# Editing a minibinder against a DUF2787 domain-containing protein

The starting design is a helical minibinder of 78 residues that lays its second and third helices against a DUF2787 domain-containing protein from Gammaproteobacteria.

Target sequence: MNQAANLAMFAYKRAKPSHQLIELVKRSIGDVNYRGRITIRFQDSSYHPKGGGFHPVSITVEVKGSHIDLMEITDLIYEETGTPELVPDLAFDFANDVAFARFSGWLGMYLQETTELYGMWECNFIAYVEMSAYDQVQVKYS

Starting design: MESREEIIRELIKELKEIVEKYPDDAEMLRKLRDKKLKEFFKKLSIEDILKIFAGYVIADHDDLKGIKAIIEVAEEML

On the binder's helix 2, Leu37, Lys38 and Phe41 gather around target Phe103, while Asp34 forms a salt bridge with target Arg102. Helix 3 runs across a largely hydrophobic surface that includes target Leu90, Leu107, Leu117, Met120 and Trp121. In the loop that follows, binder Asp60 and His61 meet target Gly53, Phe54, His55 and Tyr128.

All structures and binding changes described here come from computation, with no laboratory measurement. Each mutant is built on and compared with the baseline, the best design up to that point.

Mutant 1. In silico, Ile46Met should not alter affinity for the target. Isoleucine at this helix 3 position rests against target Leu107, and methionine does the same. The contact appears to accept a branched or an unbranched hydrophobic side chain. The baseline keeps isoleucine.

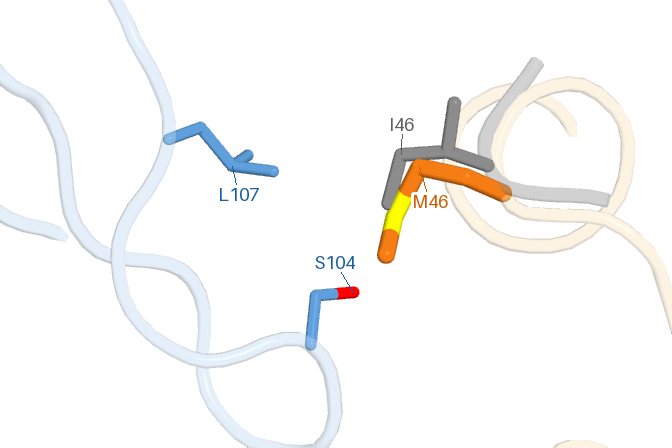
Ile46Met beside target Ser104 and Leu107, with the old side chain in gray, the new one in orange and target residues in blue. Dashes in these pictures mark polar contacts in a single prediction; a bond that most other predictions lack is treated as absent in the text.

Mutant 2. If the binder is given Leu37Tyr + Asp60Ala, it is predicted to bind the target worse. In the baseline, Leu37 touches target Phe103, and Asp60 hydrogen-bonds to target His55 and Tyr128. The mutant cannot be placed reliably, so its contacts are unknown. Tyrosine may crowd the phenylalanine, or alanine may be too small for its site, but the effects cannot be separated. Both edits are dropped.

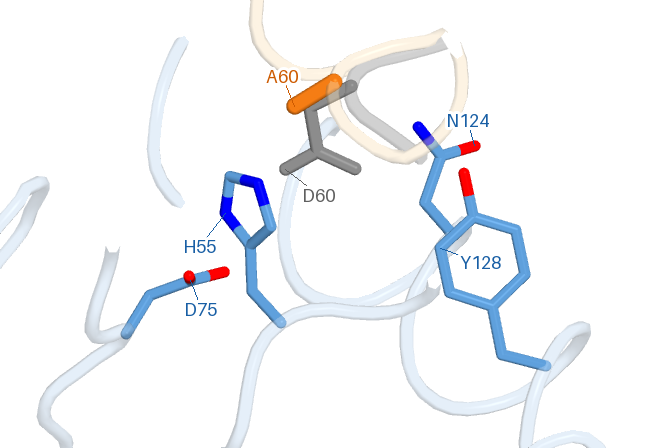
Asp60Ala with target His55, Asp75, Asn124 and Tyr128.

Mutant 3. Variant His61Arg is predicted to be affinity-lowering. The histidine lies against target Phe54 and Tyr128, hydrogen-bonds to that tyrosine, and makes a backbone hydrogen bond with target Gly53. With arginine, the model finds no dependable binding arrangement. A long, charged side chain may be a poor substitute for a compact ring among aromatic neighbours. Histidine stays.

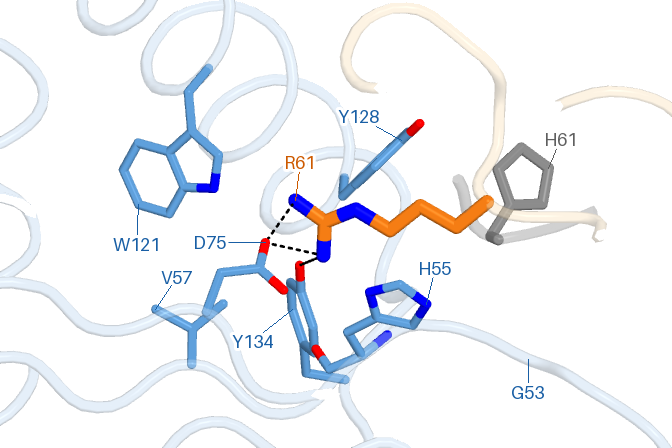
His61Arg among target residues including Gly53, His55, Trp121 and Tyr128.

Mutant 4. In silico, Asp60Glu should leave affinity about where it is. Glutamate retains the contacts with target His55 but loses the hydrogen bond to Tyr128. Elsewhere, binder Phe53 loses touch with target Leu117, and binder Asp34 approaches the like-charged target Glu80. Either acid at position 60 puts a negative charge near target Asp75 and Asp89, so any repulsion presumably persists. The baseline is unchanged.

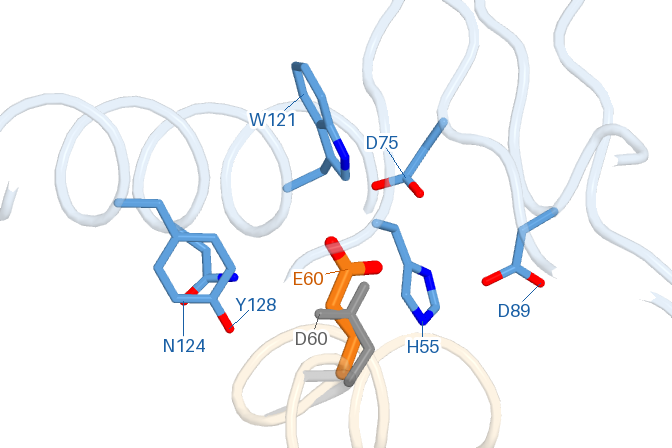
Asp60Glu with target His55, Asp75, Asp89 and Tyr128.

Mutant 5. Given Glu27Lys, the binder is expected to bind no differently. The helix 2 glutamate leans on target Lys50, whereas lysine only grazes Lys50 and Glu80. Binder Arg30 gains a hydrogen bond to the backbone of target Gly51. Tolerance of a full charge reversal suggests that charge here matters little. The edit is not kept.

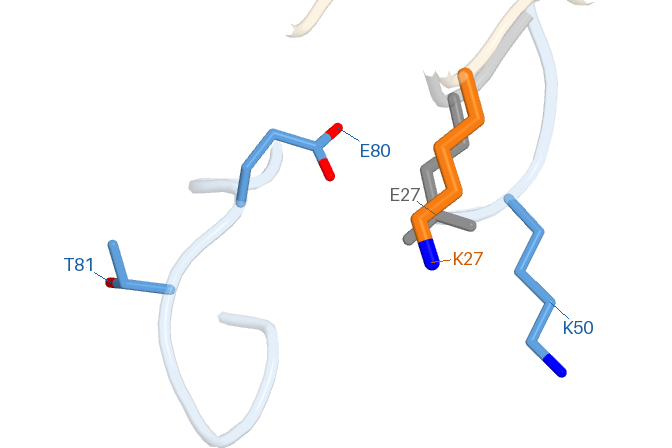
Glu27Lys near target Lys50, Glu80 and Thr81.

Mutant 6. Variant His61Phe is computed to be affinity-preserving. Phenylalanine gives up the hydrogen bond to target Tyr128, but still packs against Phe54 and Tyr128 and keeps the backbone bond to Gly53. Taken with the arginine mutant, this suggests that a flat ring matters more here than side-chain hydrogen bonding. The baseline retains histidine.

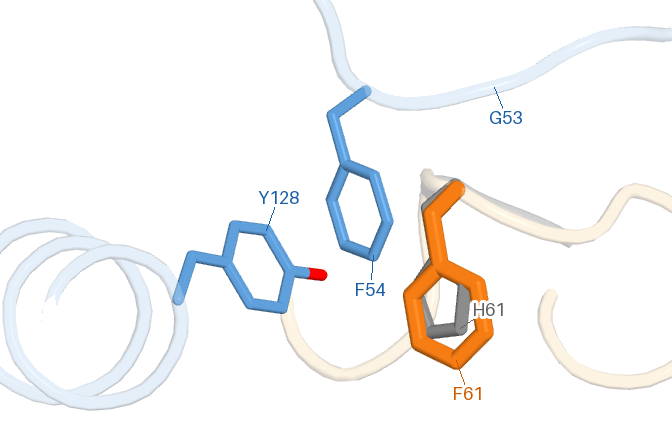
His61Phe with target Gly53, Phe54 and Tyr128.

Mutant 7. In silico, Ala54Val should have little effect on affinity. Alanine on helix 3 touches target Met120, and the larger valine also reaches Leu117. Binder Tyr56 gains a hydrogen bond to target Arg102, and binder Asp60 is no longer close to target Asp89. There seems to be room for valine, though these contacts do not explain the absence of a gain. Alanine remains.

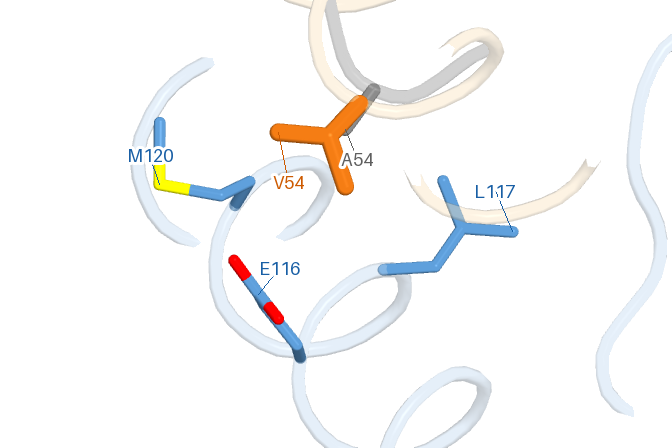
Ala54Val facing target Glu116, Leu117 and Met120.

Mutant 8. If the binder is given Tyr56Lys + Asp60Asn, it is predicted to bind the target better. On helix 3, tyrosine's hydrogen bond and packing with target Asp89 give way to a lysine salt bridge. Asparagine removes the negative charge near target Asp75 and Asp89, and hydrogen-bonds to His55, Asp75 and, through a backbone contact, Tyr128. Binder Phe53 also comes to touch target Asp89. Both edits plausibly suit this acidic patch, although neither can be credited alone. This mutant becomes the baseline.

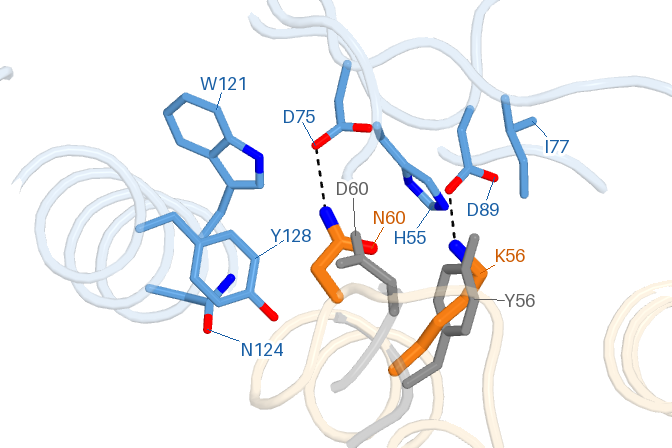
Tyr56Lys + Asp60Asn with target residues including His55, Asp75, Asp89 and Tyr128.

Mutant 9. Variant Glu47Ile + Asn60Thr is expected to be affinity-lowering. Isoleucine on helix 3 keeps the contact with target Glu113 while removing a like-charge pairing, which would ordinarily help. Threonine keeps only a backbone hydrogen bond with target His55, losing the packing there and the bonds to Asp75 and Tyr128. The short, branched threonine is the likelier cause, but the pair does not establish this. Neither edit is kept.

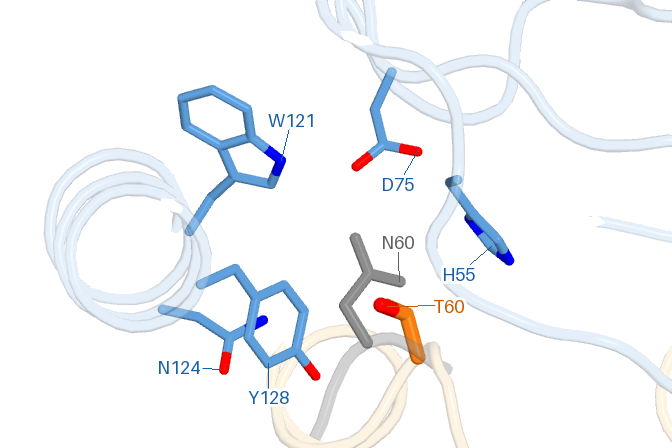
Asn60Thr with target His55, Asp75 and Tyr128.

Mutant 10. In silico, Asn60Leu should not alter affinity. Leucine cannot hydrogen-bond to target Asp75, yet it packs against His55 and has backbone hydrogen bonds with His55 and Tyr128. Binder Phe53 loses its contact with target Leu117. Asparagine's polar group therefore seems dispensable, and an uncharged side chain large enough to lie against the histidine may suffice. Asparagine stays in the baseline.

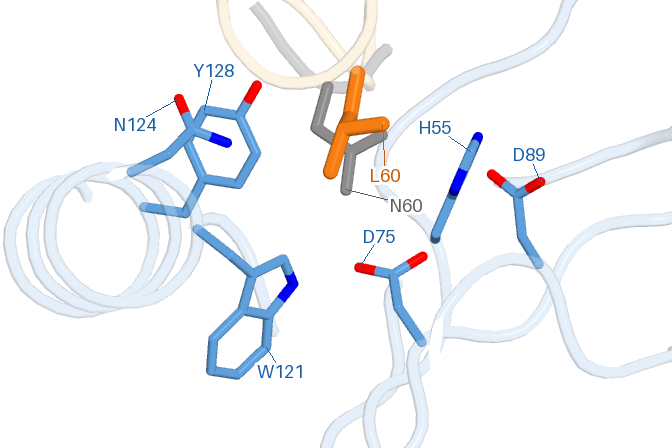
Asn60Leu with target His55, Asp75, Asp89 and Tyr128.

Mutant 11. With Asp63Glu, the binder is expected to bind the target better. Aspartate on helix 4 has no persistent contact with the target, while glutamate, longer by one methylene group, just brushes target Gly51 and Gly52. The extra reach may help, but so faint a contact does not fully explain the result. The edit joins the baseline.

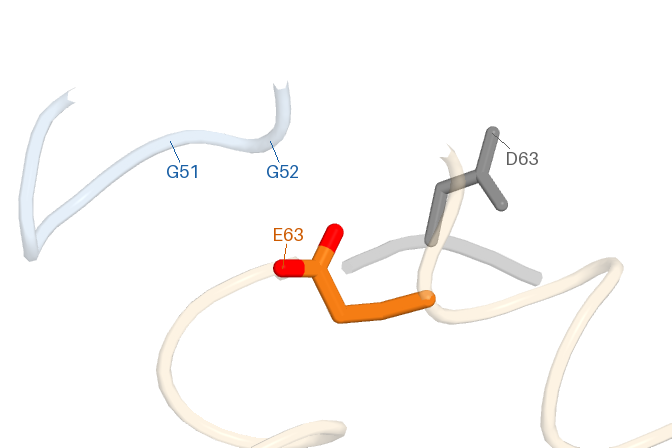
Asp63Glu beside target Gly51 and Gly52.

Mutant 12. Variant Ala26Gln + Leu50Ile is predicted to be affinity-lowering. On helix 2, glutamine extends alanine's contact with target Gly51 to Gly52. On helix 3, isoleucine keeps leucine's contacts with target Leu107 and Glu113 and adds Leu117. These added contacts do not account for the loss. Isoleucine branches closer to the backbone and may fit the helix less comfortably, or glutamine may crowd the glycine loop. Both are discarded.

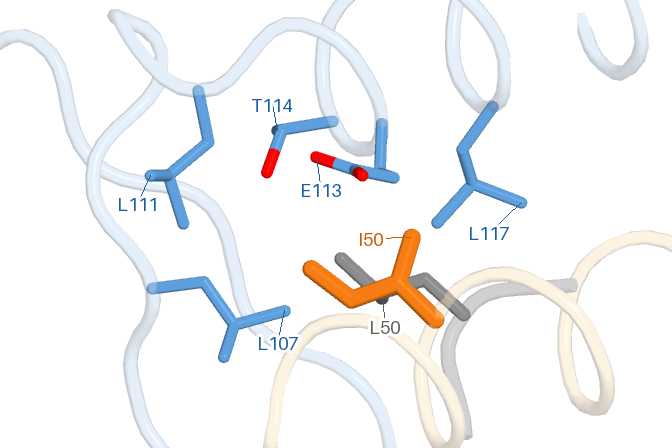
Leu50Ile among target Leu107, Leu111, Glu113, Thr114 and Leu117.

Mutant 13. In silico, Phe41Leu should lower affinity for the target. The helix 2 phenylalanine packs against target Phe103, which leucine scarcely reaches. Since both side chains are hydrophobic, the loss probably reflects the reach and broad face of the aromatic ring. Phenylalanine is retained.

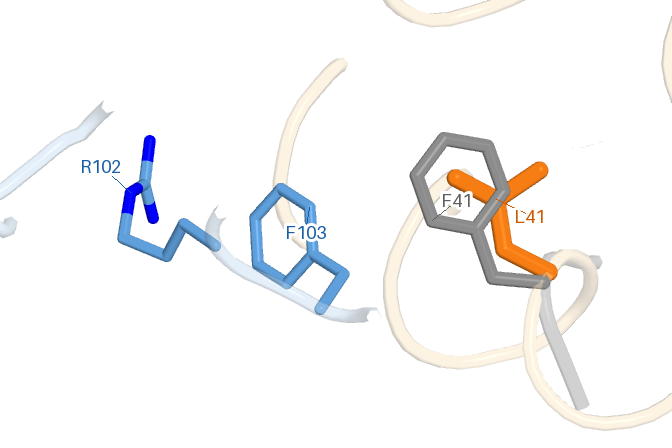
Phe41Leu with target Arg102 and Phe103.

Mutant 14. If the binder is given Arg33His, it is predicted to bind the target worse. Arginine on helix 2 sits near the like-charged target Arg102, and histidine makes no lasting target contact. Removing an apparent repulsion thus fails to help, and the contacts do not show why. Arginine's greater tendency to form a helix is one possible reason. It stays in place.

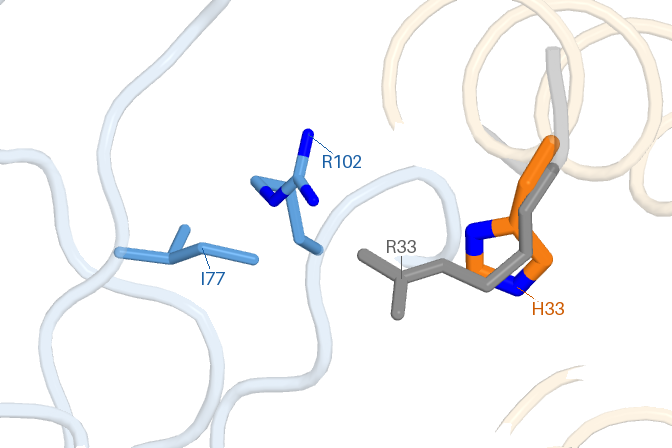
Arg33His near target Ile77 and Arg102.

Mutant 15. Variant Ile49Gln is computed to be affinity-enhancing. Isoleucine on helix 3 makes only glancing contact with target Ser104, whereas glutamine forms a hydrogen bond with it. The amide probably helps by giving this polar residue a partner that a hydrocarbon side chain cannot provide. The edit is carried forward.

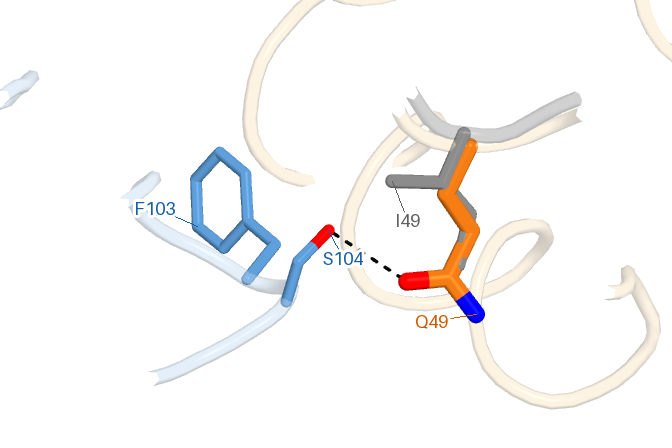
Ile49Gln with target Phe103 and Ser104.

Mutant 16. In silico, Ala26Asn should leave affinity about the same. Asparagine rests on target Gly51 just as alanine does. Farther away, binder Asn60 trades its packing on target His55 for a hydrogen bond to Asp75. Position 26 appears to tolerate modest extra bulk, though this does not settle the role of the longer glutamine in mutant 12. Alanine is kept.

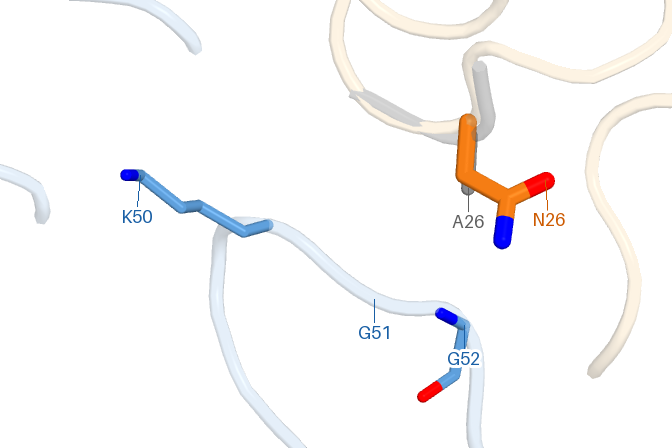
Ala26Asn beside target Lys50, Gly51 and Gly52.

Mutant 17. Given Glu27Asn + Lys31Asn, the binder is expected to bind no differently. On helix 2, Asn27 keeps the contact with target Lys50, adds Pro49 and hydrogen-bonds to Glu80. Asn31 replaces lysine's packing on target Glu80 with another hydrogen bond. These bonds may simply replace ones to water, or the two edits may offset each other. The baseline stands.

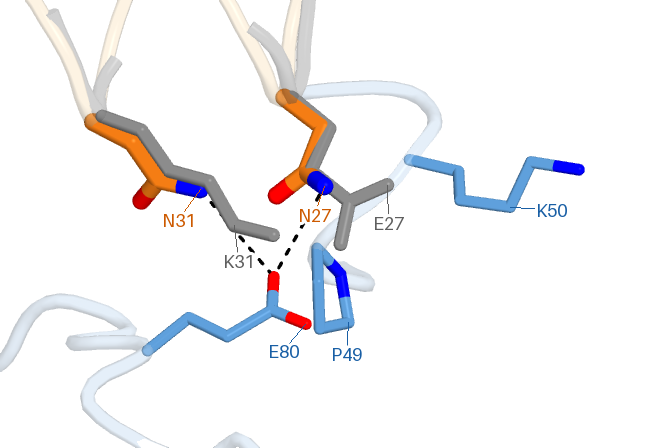
Glu27Asn + Lys31Asn with target Pro49, Lys50 and Glu80.

The best design overall is mutant 15, which carries Ile49Gln + Tyr56Lys + Asp60Asn + Asp63Glu. Its interface is modelled with confidence, and it is predicted to bind far better than the starting design.

Final design: MESREEIIRELIKELKEIVEKYPDDAEMLRKLRDKKLKEFFKKLSIEDQLKIFAGKVIANHDELKGIKAIIEVAEEML

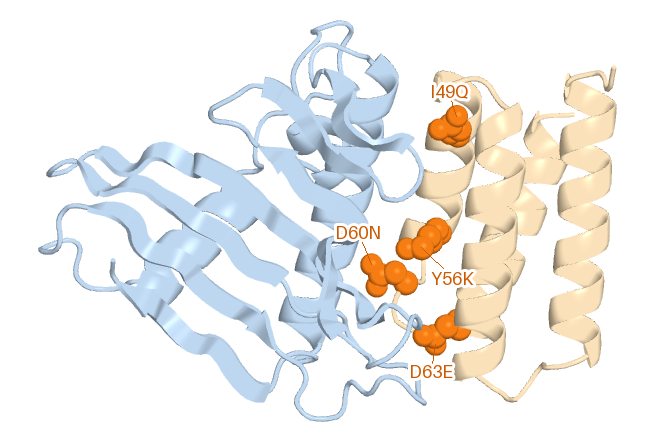
The final complex, with the target in pale blue, the binder in pale orange and the side chains that differ from the start as orange spheres.

For this target, the predictions favor a hydrophobic core with well-matched polar residues around it. Binder Leu37, Lys38 and Phe41 surround target Phe103, with an aromatic ring preferred to leucine at 41. Along helix 3, binder positions 46, 50, 53, 54, 57 and 58 cover the surface that includes target Leu107, Leu117, Met120 and Trp121. Methionine at 46 and valine at 54 are tolerated, while Phe53, Val57 and Ile58 are untested. At binder position 61, a histidine or phenylalanine ring suits target Phe54 and Tyr128.

Near target Asp75 and Asp89, the predictions favor lysine at binder position 56 together with an uncharged, medium-sized residue at 60, either asparagine or leucine. They also favor a hydrogen-bonding glutamine at 49 for target Ser104 and glutamate at 63 beside the target's glycine loop. Binder positions 26, 27 and 31 gain nothing from the edits tried.

The predictions argue against arginine at binder position 61, leucine at 41 and histidine at 33. Tyrosine at 37, alanine or threonine at 60, isoleucine at 47 or 50, and glutamine at 26 also call for caution, though each appears only as half of an unfavorable pair.